# Binder mutations against a Leptospira phosphoglucomutase/phosphomannomutase C-terminal domain protein

Target sequence: MEGSAGKEKIRKSLESLRTADLLGKKIHQRKIVGVLDYKTQTAKGNASKTAFSGCPSSDVIQVILEGNAKLTIRPSGTEPKIKIYSSFQSLKAPKSKEEIRNLTEGLLSEIRISEEIFLTLAGLS

Starting minibinder: MSKKEKLRKKAIKELKKAVKEAKDDLDAYQRGAKIYKKYLPNEPNRLGPSAEIEREFDLLESSKSGSLKIDGYKKKVYVGKDIAKKAIKELENE

The predicted pose of the binder on its target:
């Protein structure tokens, strides 16, 4: 019962993201500029169908954010688990060793906040 | 080959040289910034620090409250020479 309920919640969450009008919305500091849906193999905004080349259909949604950032959500195997993959880049080149550290720490903080907002959009937090 | 493609190939060559010759992470960033300014001025700058985070969440029975338990966590951070290597890979795949 518990595992089946969790899997159904994950399925509904991904469907909620799939039907949401995501383009133009902000996740924390960055606007969503593209959406890739690997289940329907559709690409919206600043996204390319070449991402689907050679890929079987899978229940994966990826949002592309301003400034070379993206968030990806997918089920994790057959268990009631999800995986979120975040790939973010600062667009600012550091000018000192201290700035390397500060930009990196700021980026990690931004990712944490952005993941929380992404989970909320999916109805999982 | 277009002028844009020729400049991109030159930028890749110079980034590979910067990876090899830079003394430290800051030097790598500084060399990379000059390369982007010279060859790729209209491209997004891919030489800031970057991070990739993978989190796995377990839906607990108590997730009726909307809480998720973090079950797995992986982090990779790319700075200095590592970000230059990542930029080269991305430019080659475009």
């Amino acid at each position: 019962m518990e595992g089946s309920a969790g899997k159904e919640k994950i399925r509904k969450s991904l469907e909620s993201l799939r039907t949401a009008d995501l383009l133009g919305k902000k996740i924390h500091q960055r606007k969503i500029v593209g959406v890739l849906d690997y289940k329907t193999q559709t690409a919206k905004g600043n996204a390319s169908k070449t991402a689907f080349s050679g890929c079987p259909s899978s229940d994966v949604i990826q949002v592309i954010l301003e400034g070379n950032a993206k968030l990806t959500i997918r089920p994790s195997g057959t268990e009631p688990k999800i995986k979120i993959y975040s790939s973010f880049q600062s667009l600012k080149a550091p000018k000192s060793k201290e700035e390397i550290r500060n930009l990196t720490e700021g980026l990690l903080s931004e990712i944490r906040i952005s993941e929380e907002i992404f989970l909320t959009l999916a109805g999982l937090s | 080959m277009s002028k844009k493609e020729k400049l991109r190939k030159k930028a890749i060559k110079e980034l590979k040289k910067a990876v090899k010759e830079a003394k430290d992470d800051l030097d790598a960033y500084q060399r990379g910034a000059k390369i982007y300014k010279k060859y790729l001025p209209n491209e997004p700058n891919r030489l800031g620090p970057s991070a990739e985070i993978e989190r796995e969440f377990d839906l607990l029975e108590s997730s009726k409250s909307g809480s998720l338990k973090i079950d797995g966590y992986k982090k990779k951070v790319y700075v200095g020479k590592d970000i230059a290597k990542k930029a080269i890979k991305e430019l080659e795949n475009e």

All structures here, and all gains, losses and ties in binding, are computed rather than measured.

## Step 1: E to I at position 56

The binder's E56, on its first strand, hydrogen-bonds to the target's S76 and lies against K81. With isoleucine here, predicted binding comes out far weaker than for the starting design, which stays in place. The variant has no reliably modelled position on the target, so its contacts are unknown. A branched hydrocarbon may be a poor match for these polar neighbours.

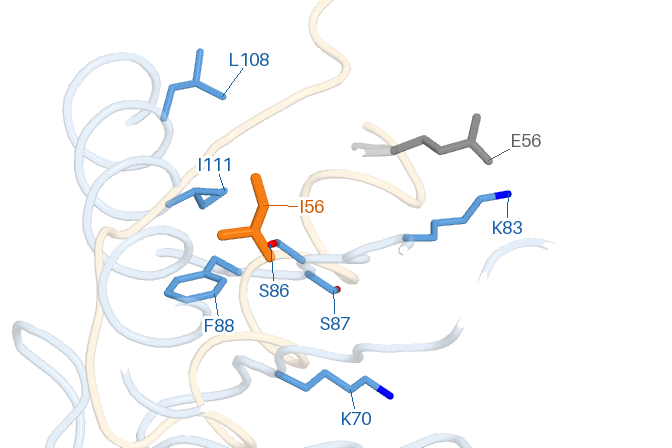
E to I at position 56, laid onto the earlier pose, with the old side chain gray, the new one orange and target residues including K83, S86 and S87 blue. Dashes in these pictures mark polar contacts in a single prediction; only those that persist from model to model count as bonds in the text.

## Step 2: R to P at position 55

The binder's R55 pairs its backbone with the target's I84 and forms a salt bridge with E115, close to the like-charged R112. Proline is predicted to be neutral for binding and is not kept. It retains a backbone bond to I84 and still touches E115. Losing the salt bridge may be offset by relief from repulsion with R112.

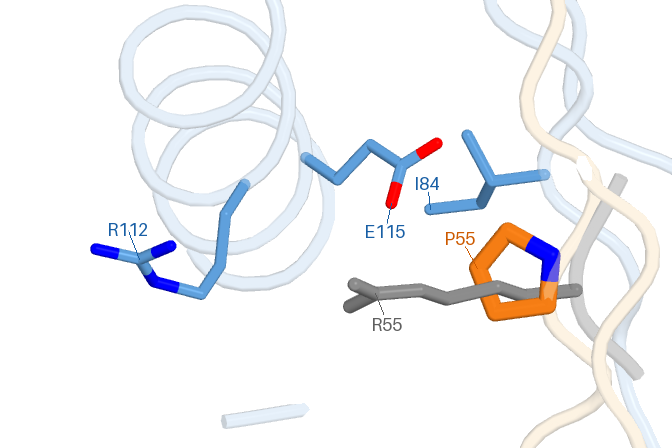
R to P at position 55, with the target's I84, R112 and E115.

## Step 3: D to F at position 58

D58, at the end of the binder's first strand, rests against the target's K81. The phenylalanine variant's modelled binding parallels the starting design's, and aspartate stays. The ring reaches the target's E79 as well as K81, while the binder's D71 loses its salt bridge to K81. The binder's E56 also trades its hydrogen bond to the target's S76 for a salt bridge with K83, so that hydrogen bond alone probably does not explain step 1.

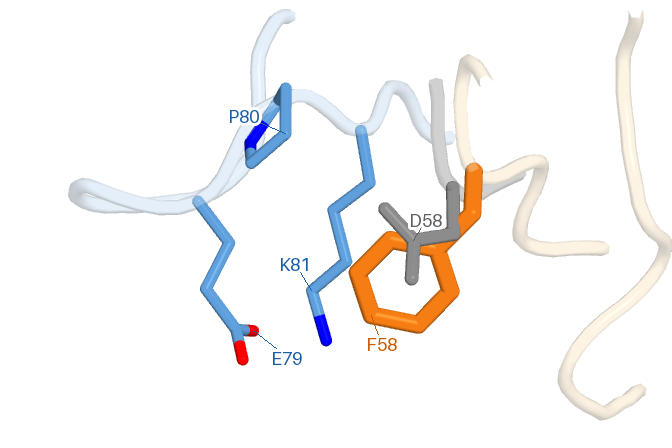
D to F at position 58, with the target's E79, P80 and K81.

## Step 4: A to M at position 51

The binder's A51 meets the target through a backbone hydrogen bond with F88. If methionine is tested here, it is expected to come out level with the starting design, so it is not adopted. It keeps that bond and reaches T104, L107, L108 and I111 on a target helix, while the binder's K75 loses touch with L108. There seems to be room for a longer hydrophobic side chain, but little reward.

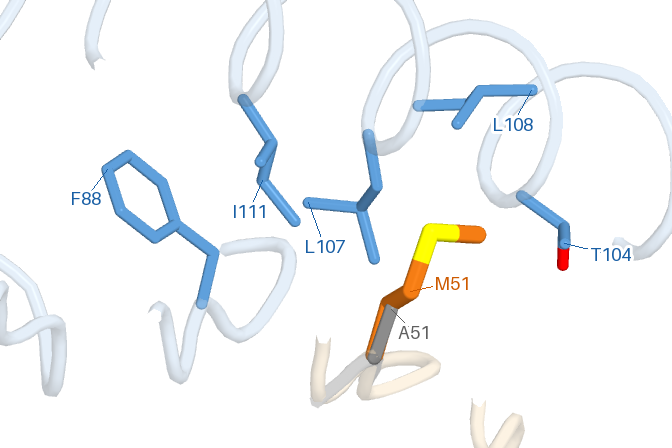
A to M at position 51, with the target's F88, T104, L107, L108 and I111.

## Step 5: L to Y at position 26 and V to I at position 77

L26, on the binder's second helix, touches the target's K95 and S96, while V77, on its second strand, only grazes the target's T104 and L108. With both mutations, predicted binding comes out stronger, and this becomes the best design so far.

Y26 hydrogen-bonds to the backbone of the target's K95 and extends its contacts to K97 and I100. I77 settles against the target's T104 and L108. Both larger side chains plausibly fill slack space, though their contributions cannot be separated.

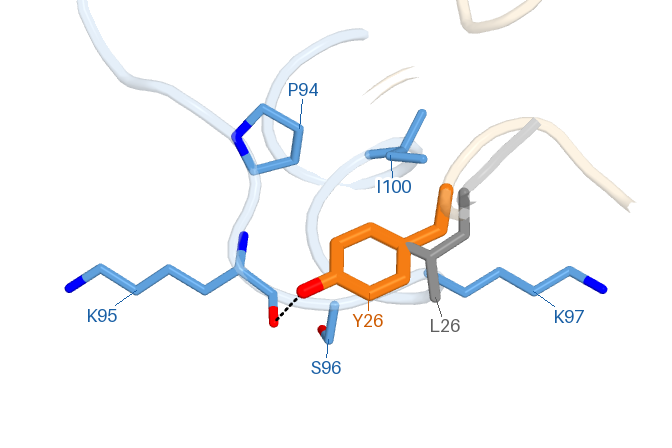
L to Y at position 26, with target residues P94 through K97 and I100.

## Step 6: R to K at position 55 and V to T at position 79

The binder's R55 bridges to the target's E115, and its loop residue V79 touches the target's I100. The pair of mutations is computed to be neutral for binding against the best design so far and is set aside. Lysine preserves the salt bridge and the backbone bond to I84, and threonine still meets I100. Matching the old charge at 55 and the old shape at 79 probably explains the tie.

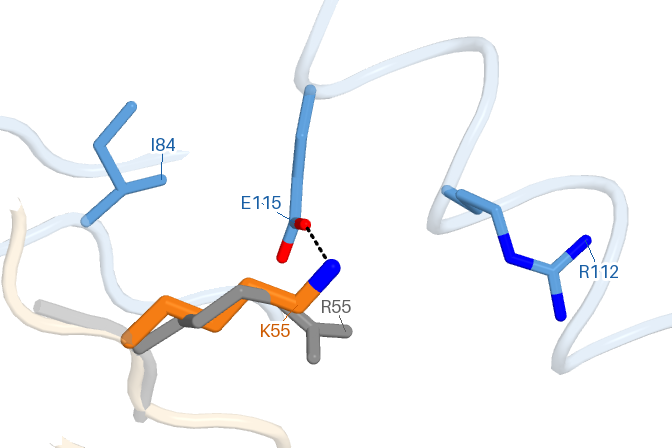
R to K at position 55, with the target's I84, R112 and E115.

## Step 7: D to G at position 24 and V to L at position 79

The binder's loop residue D24 now only brushes the target's K97, while V79 sits against the target's I100. The double variant's predicted binding underperforms the best design so far, and neither mutation is kept. G24 has no lasting target contact, and L79, despite its size, only skims the target's I100 and T104. Leucine may fit poorly, or glycine may loosen its loop.

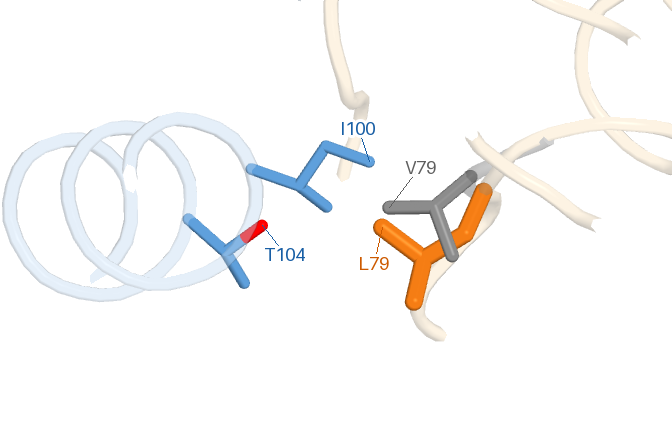
V to L at position 79, with the target's I100 and T104.

## Step 8: I to F at position 53

I53, in the middle of the binder's first strand, pairs its backbone with the target's S86 and leans on I111. If phenylalanine is tested, it is predicted to finish behind the best design so far, so isoleucine stays. F53 keeps both contacts and adds the target's L108, but the binder's Y29 loses the target's I100. The rigid ring may be too bulky to sit beside the target helix without shifting the binder.

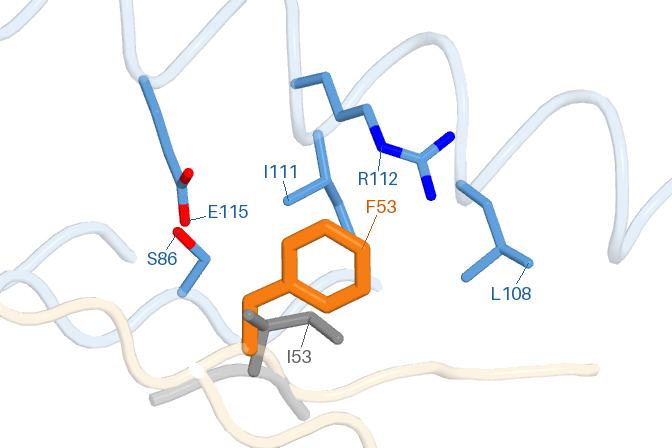
I to F at position 53, with the target's S86, L108, I111, R112 and E115.

## Step 9: L to V at position 68

The binder's loop residue L68 contacts the target's L119. With valine, modelled binding comes out about equal to the best design so far, which is unchanged. V68 touches the target's L124 instead, and exchanging one leucine partner for another appears to be an even trade.

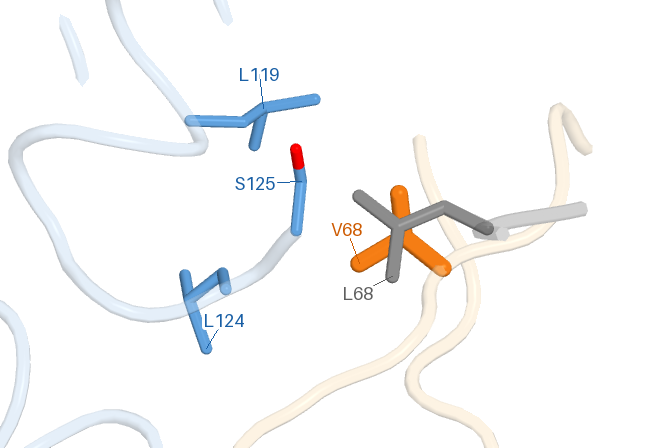
L to V at position 68, with the target's L119, L124 and S125.

## Step 10: S to Y at position 50

S50 opens the binder's first strand and lies against the target's Q89. Tyrosine is predicted to be unfavorable for binding and is dropped. It spreads over the target's S87, F88 and Q89, but the binder's Y29 and I77 lose the target's I100 and T104, respectively. The ring may gain its local contacts at the expense of the fit along the helix.

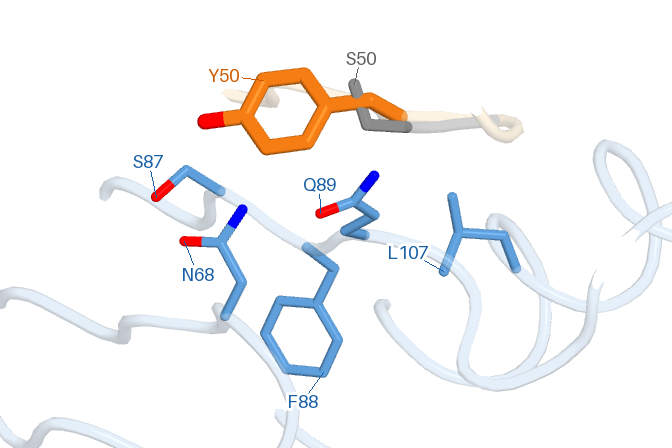
S to Y at position 50, with target residues including S87, F88 and Q89.

## Step 11: G to T at position 48

G48, in the loop leading into the binder's first strand, has only slight contact with the target's Q89. The threonine variant's computed binding outperforms the best design so far, and it takes over, carrying Y26 and I77 along.

T48 hydrogen-bonds through its backbone to the target's Q89, bonds to the backbone of S90, and nestles against S90, K92 and A93. The binder's A51 also reaches the target's L107. A small side chain with a hydroxyl likely suits the exposed backbone of this target loop, and replacing glycine may steady the binder's own loop.

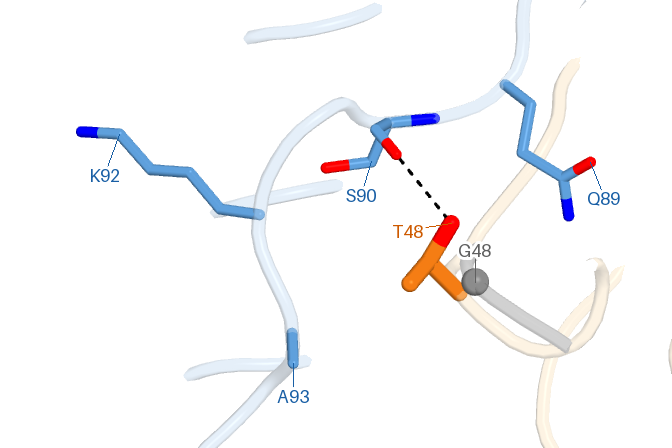
G to T at position 48, with the target's Q89, S90, K92 and A93.

## Step 12: L to F at position 47

The neighbouring binder residue, L47, hardly meets the target's Q89. If phenylalanine is tested here, it is expected to fall far behind the best design so far, and leucine is retained. F47 is just as marginal a partner for Q89. The binder's A51 loses the target's L107, but other contacts return, and the changes do not explain so large a drop.

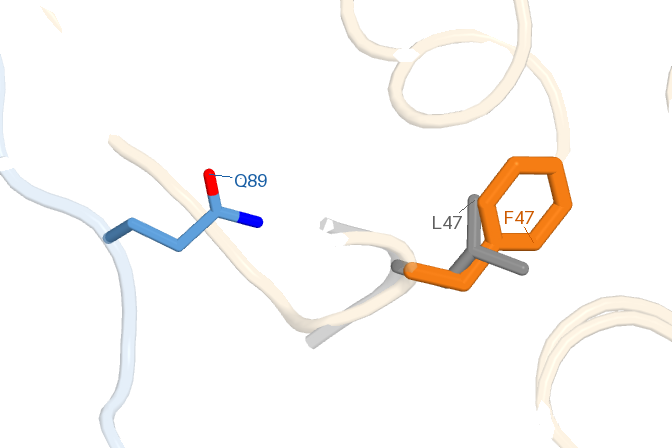
L to F at position 47, with the target's Q89.

## Step 13: R to A at position 55 and F to M at position 57

The binder's R55 holds its salt bridge to the target's E115, while F57 pairs its backbone with the target's I82 and covers I84 and L119. With alanine and methionine, predicted binding comes out weaker than for the best design so far, and both are discarded.

A55 keeps only its backbone bond to the target's I84, giving up the E115 contact that even proline retained. M57 touches the target's I82, I84 and L119, but may cover them less snugly than a ring. Either mutation could be responsible.

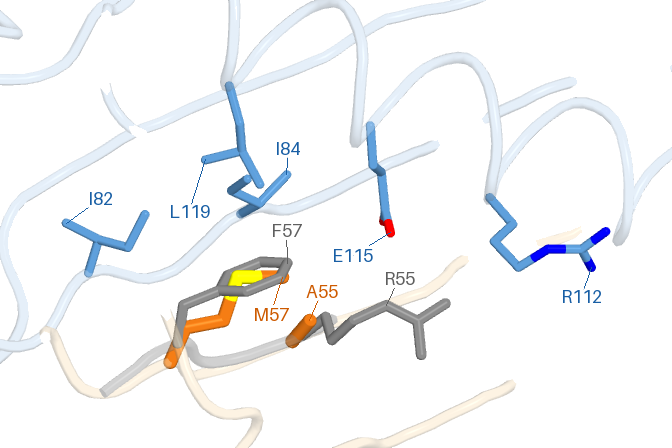
F to M at position 57 and R to A at position 55, with the target's I82, I84, R112, E115 and L119.

## Step 14: Y to W at position 26 and S to E at position 50

The binder's Y26 hydrogen-bonds to the target's K95 backbone and touches K95, S96, K97 and I100, while the binder's S50 adjoins the target's Q89. Together, the mutations are predicted to be strongly unfavorable for binding and are not carried forward. No dependable bound arrangement emerges. Tryptophan lacks tyrosine's hydroxyl, and glutamate adds bulk and charge where a larger residue has already fared poorly, but neither explanation can be checked.

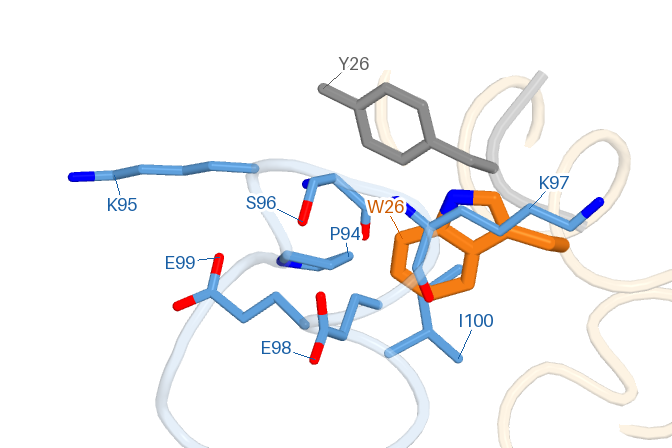
Y to W at position 26, laid onto the earlier pose, with target residues P94 through I100.

## Step 15: V to I at position 79

The binder's V79 still rests on the target's I100. The isoleucine variant's modelled binding underperforms the best design so far, so valine remains. I79 reaches nothing beyond I100, and the binder's T48 loses its backbone bond to the target's Q89. Alongside the threonine and leucine variants, this suggests that the position prefers a side chain of about valine's size.

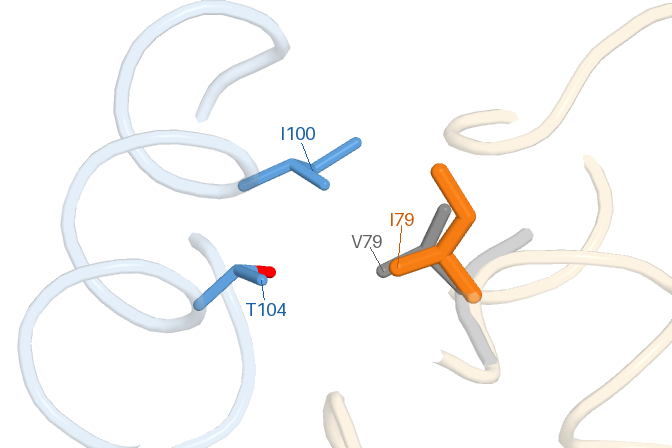
V to I at position 79, with the target's I100 and T104.

## Step 16: E to V at position 54

The binder's strand residue E54 forms a salt bridge with the target's K83 and lies against Y85. If valine is tested, it is predicted to come out level with the best design so far, and it is not taken up. V54 keeps only the Y85 contact. The salt bridge may be worth little, or valine's preference for strands may compensate.

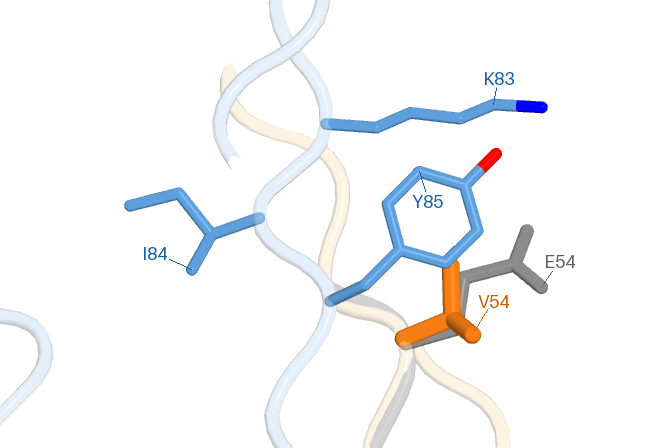
E to V at position 54, with the target's K83, I84 and Y85.

## Step 17: P to L at position 49 and F to V at position 57

The binder's loop residue P49 bonds to the target's S90 backbone and touches L103, while the binder's F57 covers the target's I84 and L119. With leucine and valine, computed binding comes out far weaker than for the best design so far, and neither is kept.

L49 adds the target's T104 and L107, but the binder's R46 and T48 lose their backbone bonds to Q89. V57 touches only the target's I82. A less rigid loop, an uncovered hydrophobic patch or both could account for the loss.

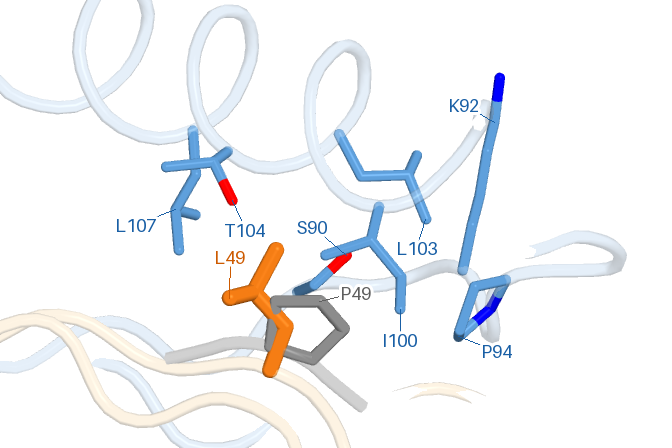
P to L at position 49, with target residues including S90, L103, T104 and L107.

## Step 18: Y to Q at position 26 and F to E at position 57

The binder's Y26 spans the target's K95 through K97 and I100, and its F57 lies over the target's I84 and L119. This pair is predicted to be very unfavorable for binding, leaving the best design so far unchanged.

Q26 hydrogen-bonds to the target backbone at P94, K95 and S96 but gives up K97 and I100. E57 loses the target's L119 and puts a negative charge against I82 and I84, near the like-charged E116. The extra hydrogen bonds apparently cannot make up for the changes in hydrophobic cover and charge, though neither mutation is isolated.

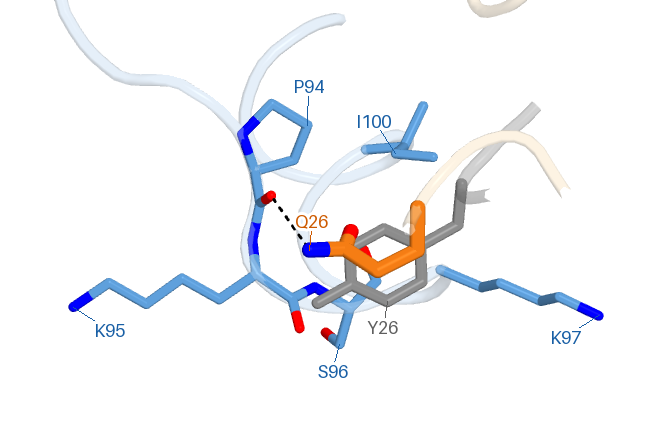
Y to Q at position 26, with target residues P94 through K97 and I100.

## The resulting design

The overall best is the step 11 design, which carries L to Y at position 26, G to T at position 48 and V to I at position 77. Its interface is modelled with confidence, and its predicted binding is far stronger than the starting design's.

Final sequence: MSKKEKLRKKAIKELKKAVKEAKDDYDAYQRGAKIYKKYLPNEPNRLTPSAEIEREFDLLESSKSGSLKIDGYKKKIYVGKDIAKKAIKELENE

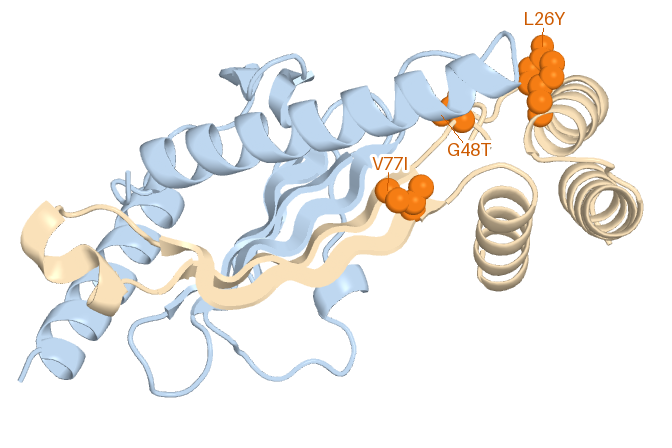
The whole final complex, with the target pale blue, the binder pale orange and the side chains that differ from the start as orange spheres.

## What this target wants from a binder

The predictions favor a binder strand laid along the target's own, with binder positions 51, 53, 55 and 57 pairing their backbones with the target's F88, S86, I84 and I82. Along that strand, they favor serine at 50, isoleucine at 53, glutamate at 56 and phenylalanine at 57. Every replacement at 57 fares worse, although always alongside another mutation.

Beyond the strand, the predictions favor threonine at binder position 48, against the target's S90 to A93 loop, with leucine at 47 and proline at 49 left in place. They also favor the combination of tyrosine at 26, reaching the target's K95 and I100, and isoleucine at 77, against its T104 and L108. Position 79 does best with a valine-sized residue.

Binder positions 51, 54, 55, 58 and 68 each accept a substitution with little predicted effect, and the salt bridges from 54 and 55 appear dispensable. The mutations to avoid are aromatic rings at 47, 50 and 53, isoleucine at 56 or 79, and probably a short or acidic residue at 57. Touching more of this target does not by itself improve predicted binding; the gains come with modest enlargements where contact was loose.